# Nanobody swaps against a bacterial rhodanese domain

A tyrosine on a helix, with a lysine beside it and a glutamate one turn away, marked the binding site on this target, a bacterial rhodanese domain-containing protein. All structures and binding effects described here came from a structure prediction model, and none was measured in a laboratory.

Target sequence: MNKVITREQIKDNLDQKKNMIIVEALPKKYFDTEHLPGALNIPHDEIGQKASEILPEKDAFIVVYCASTGCENSKIATDTLRNMGYTNAFEYVEGKEHWLEKKFPLEVTK

Starting nanobody: EVQLVESGGGLVQPGGSLRLSCAASGFRIIGVLNIGWVRRAPGKGEELVARLDIPLDTTSYADSVKGRFTISADISKNTAYLQMNSLRVEDTAVYYCAKSSRRDAGSPSDYDYWGQGTLVTVSS

This is the structural model for those sequences.
């Protein structure tokens, strides 16, 4: 099944410190500029090469996002993860732009 | 209010360089699918000289400027740029920054919002 999650659900999980892995499926330069709190970066076209080492737990609760609703990177990344056996992967379809509209917290890589 | 404000135009000699800036406000550049630079020369139509696909971070250029112009964006400053090197008299035009919600924005008509433009004059 194609599972989705909302920014409010993500924010609530972060506030409650729930076990959730957040993956940004954009090029590293965008991740380094700003990303959701605690996110990891795996560009959508590198999921197949990198996921098994970065995401060792196949049953982990994983949230994948990219730039905006029009951005297909997160759908591609989530589909690839599911094909690799990550059955509990969710897509945050509206992505970073939507997160920024509520001025929710962000992190930067320095 | 959505705005794109171009700057950095001016008078330059052939062979010179200019860097145009496009400051965005009222929206975040990270949420746009394409940013483009379109130019309009006297007596000529519109030409899309550079295009940046934001989510993919890929670029394309008109043959007339390939190798001389570079489009880029700085997400943290919410600004796009056009670096113009080895300028020629035929590069004289008003340069517009534009954005598009289309995945494949390959022509000027694919851009749904334009700035007011900045004049570049290349002359001896």
């Amino acid at each position: 099944m194609n599972k989705v999650i909302t920014r409010e659900q993500i924010k609530d999980n972060l506030d409650q410190k729930k076990n959730m892995i957040i993956v940004e499926a954009l090029p590293k330069k965008y991740f380094d500029t700003e990303h959701l709190p605690g996110a990891l970066n795996i560009p959508h076209d590198e999921i197949g090469q990198k996921a098994s080492e970065i995401l060792p737990e196949k049953d982990a609760f994983i949230v994948v996002y990219c730039a905006s609703t029009g951005c297909e990177n997160s759908k591609i990344a989530t589909d690839t993860l599911r094909n690799m056996g990550y059955t509990n992967a969710f897509e945050y379809v509206e992505g970073k732009e939507h997160w920024l509209e509520k001025k929710f917290p962000l992190e930067v890589t320095k | 209010e959505v705005q794109l404000v171009e700057s950095g135009g001016g008078l330059v000699q052939p062979g010179g360089s200019l860097r145009l800036s496009c400051a965005a406000s009222g929206f975040r550049i990270i949420g746009v699918l394409n940013i483009g630079w379109v130019r309009r020369a006297p007596g000529k139509g519109e030409e899309l000289v550079a295009r940046l696909d934001i989510p993919l971070d890929t670029t394309s250029y008109a043959d007339s400027v390939k190798g001389r112009f570079t489009i880029s964006a700085d997400i943290s400053k919410n600004t796009a740029y056009l670096q113009m090197n080895s300028l020629r008299v035929e590069d004289t035009a008003v340069y517009y920054c534009a954005k598009s919600s289309r995945r494949d924005a390959g022509s000027p008509s694919d851009y749904d919002y334009w700035g007011q433009g900045t004049l570049v004059t290349v002359s001896s």

Numbering ran sequentially along each chain and followed no antibody scheme. In the starting design, which served as the first lead, binder Arg28 and Asp57 formed salt bridges with target Glu34 and Lys29, respectively. Binder Ile30 and Ile75 rested against that tyrosine, Tyr30, while binder Leu33 and Pro55 lay against target Gly70 and Cys71.

## Candidate 1: leucine in place of Ile54

With leucine in place of Ile54 in CDR2, the nanobody was predicted to bind more tightly and became the current lead. Either residue made a backbone hydrogen bond to target Tyr30, so the local contact did not explain the gain. Elsewhere, salt bridges appeared from binder Arg28 to target Glu97 and from binder Arg103 to target Glu72. These may have outweighed the lost packing of binder Asp57 against target Lys29.

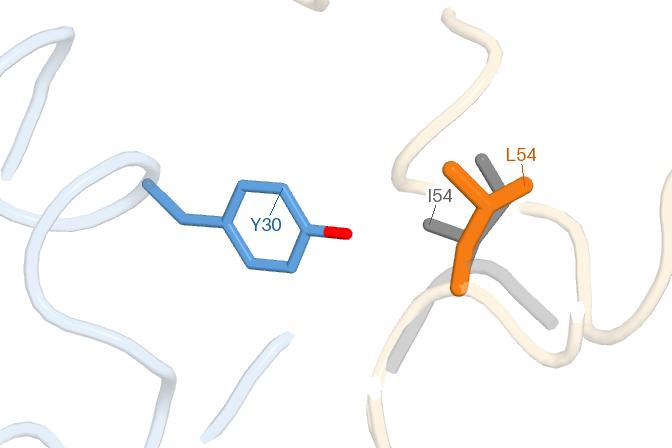
Leucine (orange) in place of Ile54 (gray), with target Tyr30 (blue). Only one of the repeated predictions is pictured each time, with dashes for its possible hydrogen bonds; the text follows the consensus of the predictions, so the two can differ.

## Candidate 2: lysine in place of Arg28

Lysine in place of Arg28 in CDR1 was expected to give a far weaker binder and was dropped. The arginine had paired with target Glu34 and Glu97 and lain against Glu97 and Leu100. With lysine, the nanobody could not be placed reliably. Since the charge was preserved, arginine's longer reach and broad guanidinium group probably mattered.

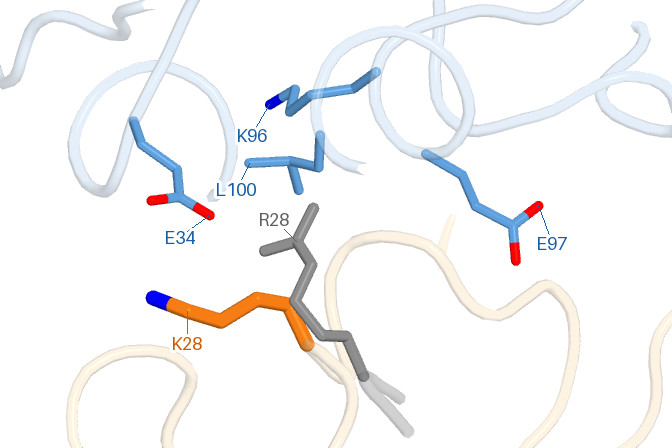
Lysine in place of Arg28, with target Glu34, Lys96, Glu97 and Leu100.

## Candidate 3: phenylalanine in place of Gly31

Phenylalanine in place of Gly31 in CDR1 tightened predicted binding, and the swap joined Leu54 in the current lead. Glycine had only grazed target Ser68 and Glu97, whereas the ring settled against Ala67, Lys96, Glu97 and Leu100. Lysine and glutamate have nonpolar stems, so even this charged patch offered surface to bury. That burial apparently outweighed binder Arg28 losing its bridge to target Glu97 and its packing against Leu100, and binder Ile75 leaving target Thr33.

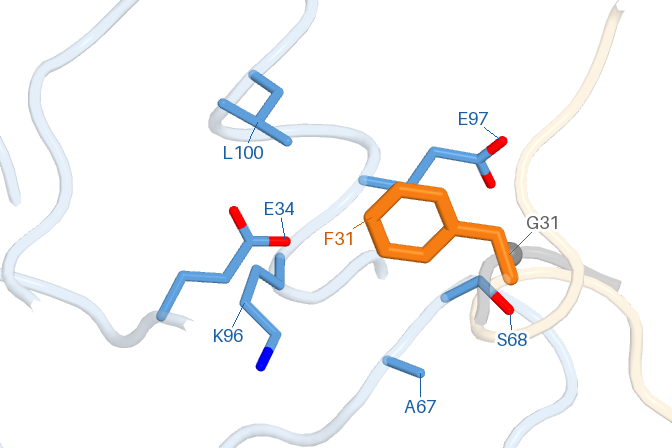
Phenylalanine in place of Gly31, with target Ala67, Lys96, Glu97 and Leu100.

## Candidate 4: phenylalanine in place of Leu52

Phenylalanine in place of Leu52 in CDR2 left predicted binding about the same, and the current lead stood. Leucine had made no lasting contact with the target. The larger ring merely brushed target Tyr30, probably too lightly to matter.

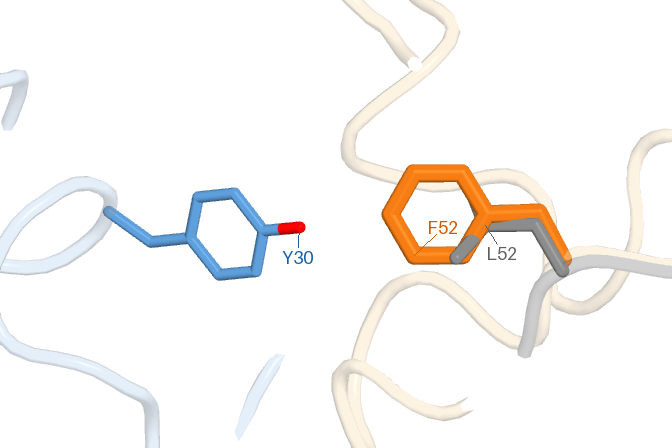
Phenylalanine in place of Leu52, with target Tyr30.

## Candidate 5: histidine in place of Arg28

The candidate with histidine in place of Arg28 was predicted to bind much more weakly and was set aside. Histidine, shorter and mostly uncharged, lost the salt bridge to target Glu34 and found no stable substitute. The bridge from binder Asp57 to target Lys29 also disappeared, while framework Ile75 gained contact with that lysine, suggesting a wider shift of the interface.

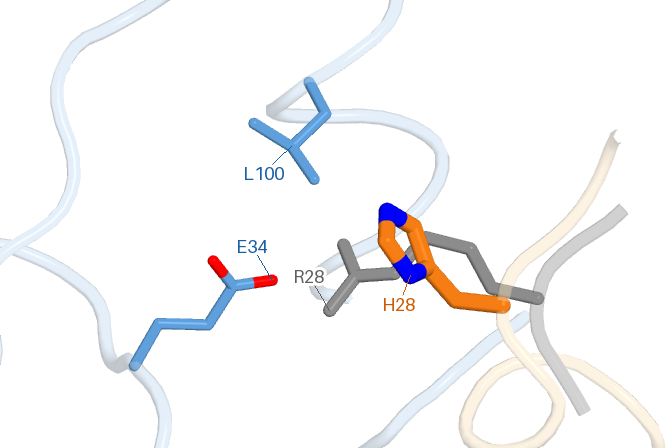
Histidine in place of Arg28, with target Glu34 and Leu100.

## Candidate 6: phenylalanine in place of Arg28, methionine in place of Phe31

Combining phenylalanine in place of Arg28 with methionine in place of Phe31 was expected to make a much weaker binder, so neither was kept. No trustworthy complex emerged. The pair removed both the charge facing target Glu34 and the ring against target Ala67 and Leu100, and their costs could not be separated.

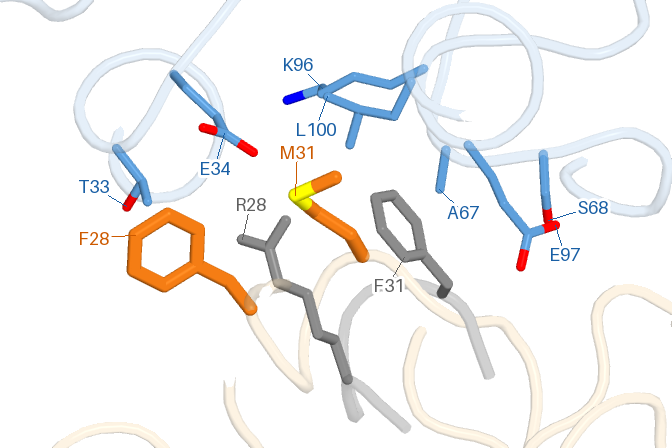
Phenylalanine in place of Arg28 and methionine in place of Phe31, with target Glu34, Ala67, Glu97 and Leu100.

## Candidate 7: glutamate in place of Phe31

Predicted binding fell sharply with glutamate in place of Phe31, and the current lead retained its ring. Glutamate made a backbone hydrogen bond to target Ser68, but of the ring's packing partners it kept only Glu97, whose like charge probably repelled it. Binder Arg28 regained target Leu100, while binder Leu56 and Arg103 lost their packing against target His44 and Glu72, respectively.

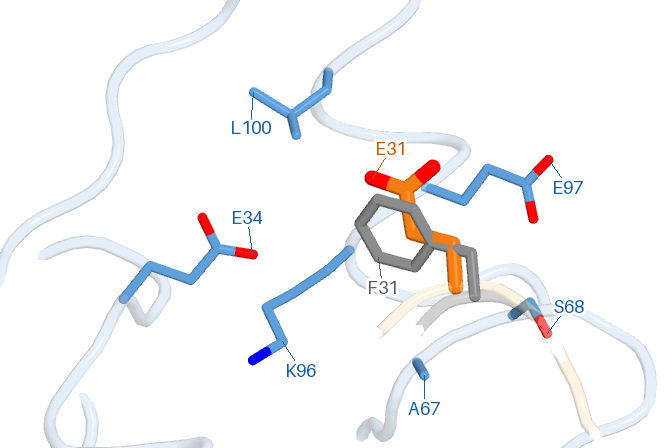
Glutamate in place of Phe31, with target Ser68, Glu97 and Leu100.

## Candidate 8: histidine in place of Phe31

With histidine in place of Phe31, the nanobody was predicted to bind far more weakly, and the swap was discarded. A smaller, more polar ring may have covered target Ala67, Lys96, Glu97 and Leu100 less well, but there was no dependable model of the complex to check this against.

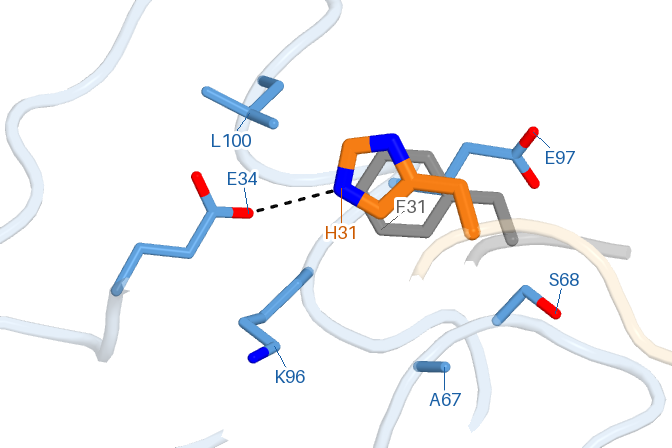
Histidine in place of Phe31, with target Ala67, Lys96, Glu97 and Leu100.

## Candidate 9: alanine in place of Arg28, leucine in place of Arg103

A far weaker binder was expected from alanine in place of Arg28 plus leucine in place of Arg103 in CDR3, and both arginines stayed. Arg28 had bridged to target Glu34, and Arg103 had leaned on target Glu72. Without them, the nanobody's position was uncertain. The result fitted the earlier losses at position 28, though neither swap was isolated.

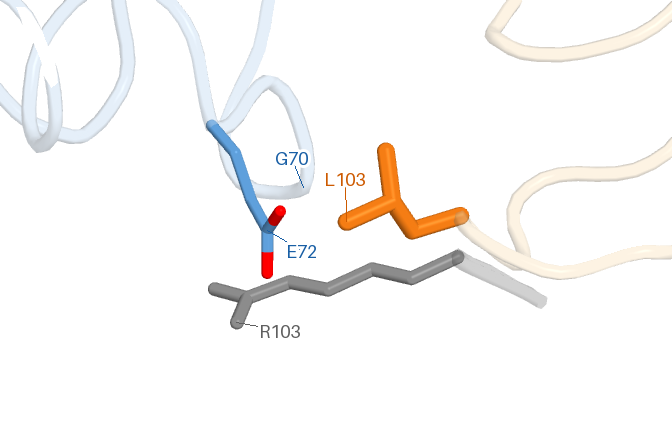
Leucine in place of Arg103, with target Gly70 and Glu72.

## Candidate 10: proline in place of Leu33, threonine in place of Leu56

Proline in place of Leu33 in CDR1, together with threonine in place of Leu56 in CDR2, greatly weakened predicted binding and was not carried forward. Leu33 had covered target Gly70 and Cys71, and Leu56 had met target His44. The candidate gave no convincing bound arrangement. Proline may have distorted its loop, or threonine may have offered too little nonpolar surface.

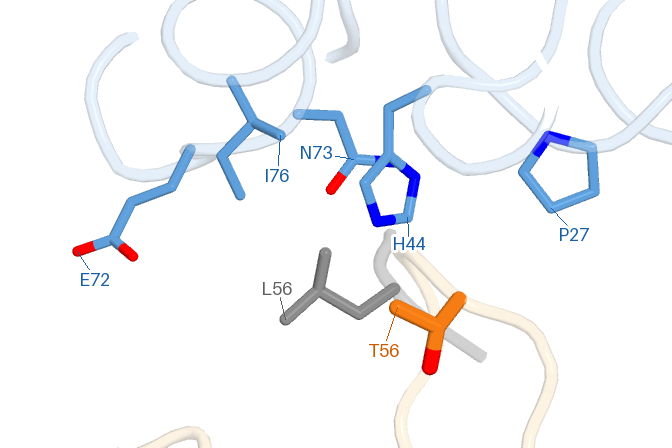
Threonine in place of Leu56, with target Pro27, His44 and Asn73.

## Candidate 11: phenylalanine in place of Leu52, isoleucine in place of Leu54

With phenylalanine in place of Leu52 and isoleucine in place of Leu54, the design was predicted to bind more tightly and became the current lead. Ile54 kept the backbone hydrogen bond to target Tyr30 and also packed against that residue, while Phe52 only skimmed it.

This design differed from candidate 4 only at position 54, so isoleucine appeared to help here, although leucine had been favored in the starting design. The preference probably depended on Phe52, Phe31 or both.

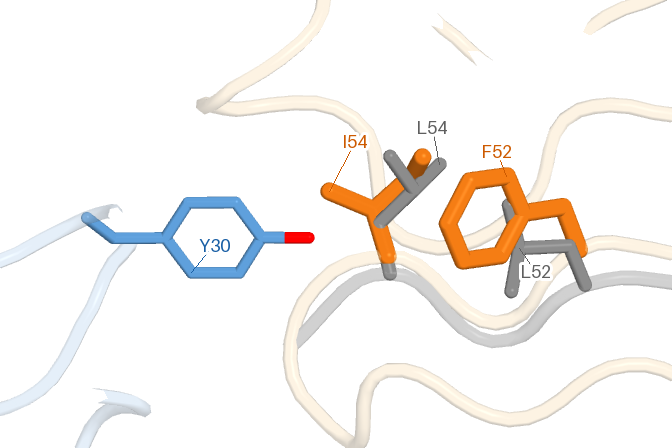
Phenylalanine in place of Leu52 and isoleucine in place of Leu54, with target Tyr30.

## Candidate 12: histidine in place of Phe31

On this lead, histidine in place of Phe31 was predicted to bind about as tightly, and phenylalanine stayed. Histidine kept the backbone hydrogen bond to target Ser68 that Phe31 now made, along with the packing against Glu97, but gave up Ala67, Lys96 and Leu100. Its new hydrogen bond to target Glu34 may have compensated, as may new packing of binder Ile30 against target Thr33 and Glu34. The contrast with candidate 8 showed how much a swap could depend on the surrounding sequence.

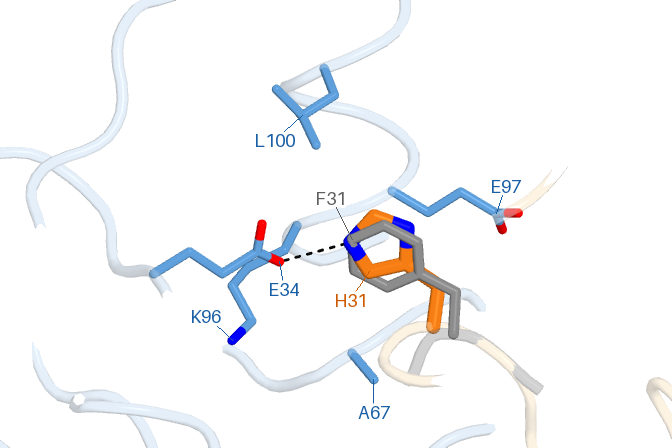
Histidine in place of Phe31, with target Glu34, Ala67, Glu97 and Leu100.

## Candidate 13: lysine in place of Phe31

Lysine in place of Phe31 was expected to yield a far weaker binder and was rejected. No reliable complex remained to show what replaced the ring's contacts. Despite the nearby target glutamates, a flexible, charged chain was probably a poor match for target Ala67 and Leu100, and target Lys96 may have repelled it.

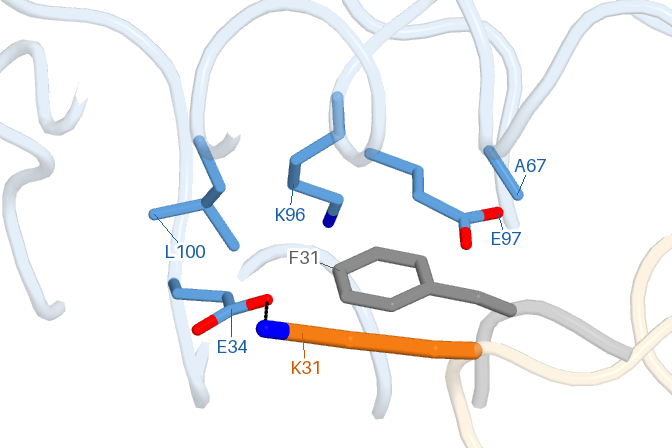
Lysine in place of Phe31, with target Glu34, Ala67, Lys96, Glu97 and Leu100.

## Candidate 14: methionine in place of Phe31

The nanobody with methionine in place of Phe31 was predicted to bind more weakly, leaving the current lead unchanged. Methionine preserved the backbone hydrogen bond to target Ser68 and the packing against Lys96 and Glu97, but missed Ala67 and Leu100. Binder Ile30 picked up target Thr33. Partial coverage by an uncharged side chain may explain why the loss was milder than with lysine.

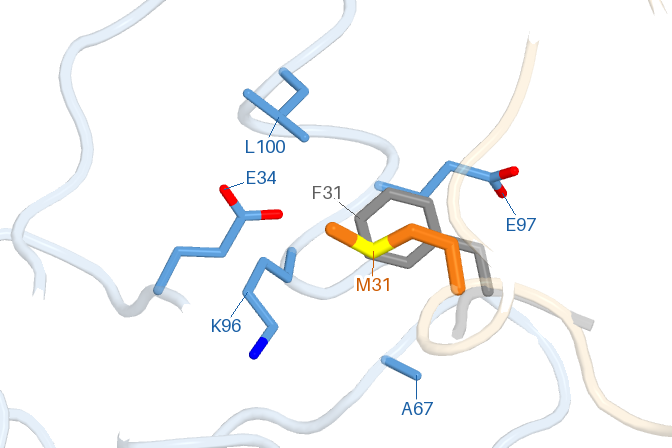
Methionine in place of Phe31, with target Ala67, Lys96, Glu97 and Leu100.

## Candidate 15: serine in place of Arg103

Serine in place of Arg103 made little difference to predicted binding and was not adopted. The salt bridge to target Glu72 became a hydrogen bond, and the packing there persisted. A small polar residue thus seemed sufficient at this CDR3 position.

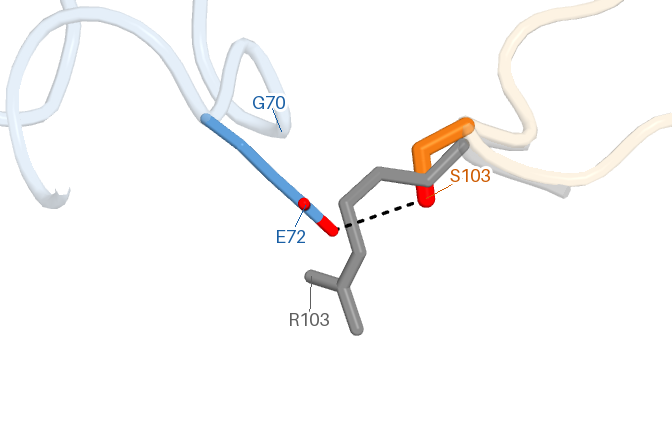
Serine in place of Arg103, with target Gly70 and Glu72.

## Candidate 16: valine in place of Leu56

Valine in place of Leu56 was expected to give a binder of similar strength, and leucine remained. Both side chains rested against target His44, which apparently accepted the shorter aliphatic group just as well.

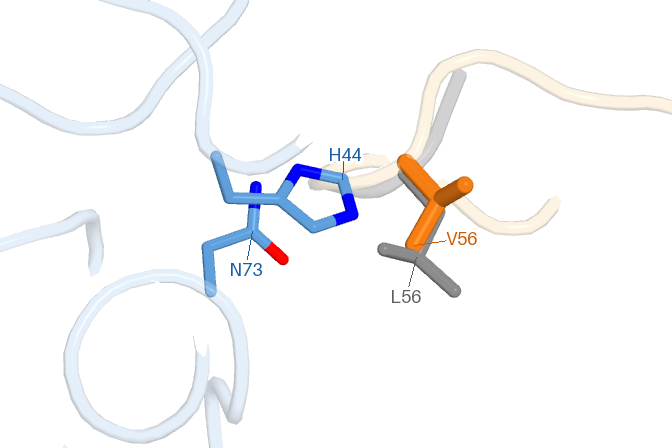
Valine in place of Leu56, with target His44 and Asn73.

## The final design

Candidate 11 was the best design overall: EVQLVESGGGLVQPGGSLRLSCAASGFRIIFVLNIGWVRRAPGKGEELVARFDIPLDTTSYADSVKGRFTISADISKNTAYLQMNSLRVEDTAVYYCAKSSRRDAGSPSDYDYWGQGTLVTVSS

It carried phenylalanine in place of both Gly31 and Leu52, with position 54 back at isoleucine. It was predicted to bind far more tightly than the start, although confidence in its modelled interface was only moderate.

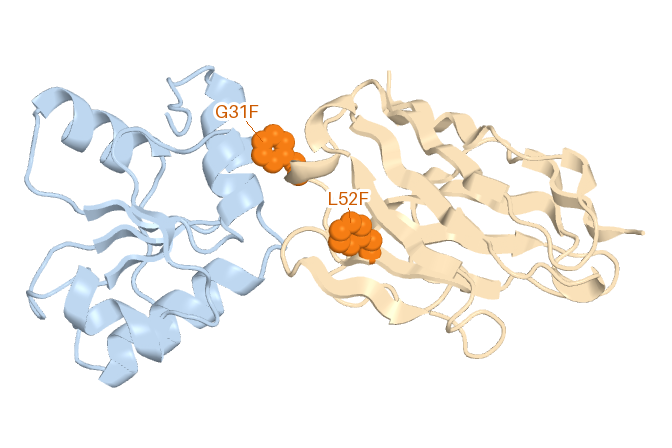
The final complex, with the target pale blue, the binder pale orange and the changed side chains, Phe31 and Phe52, as orange spheres.

## What the predictions favored for this target

In CDR1, the predictions favored arginine at binder position 28, paired with target Glu34, and phenylalanine at 31, spanning target Ala67, Lys96, Glu97 and Leu100. Around target Tyr30 they favored binder Ile54 in the company of Phe52. Binder Leu33, Pro55, Asp57 and Ile75 completed the interface but were never varied alone. There was more freedom at position 56, where leucine or valine suited target His44, and at 103, where arginine or serine suited target Glu72.

The changes to avoid were replacing Arg28, even with lysine, putting either charge at 31, and combining Pro33 with Thr56. At position 31, glycine and methionine also fell short, and histidine matched phenylalanine in only one background, leaving a nonpolar aromatic ring as the most dependable choice.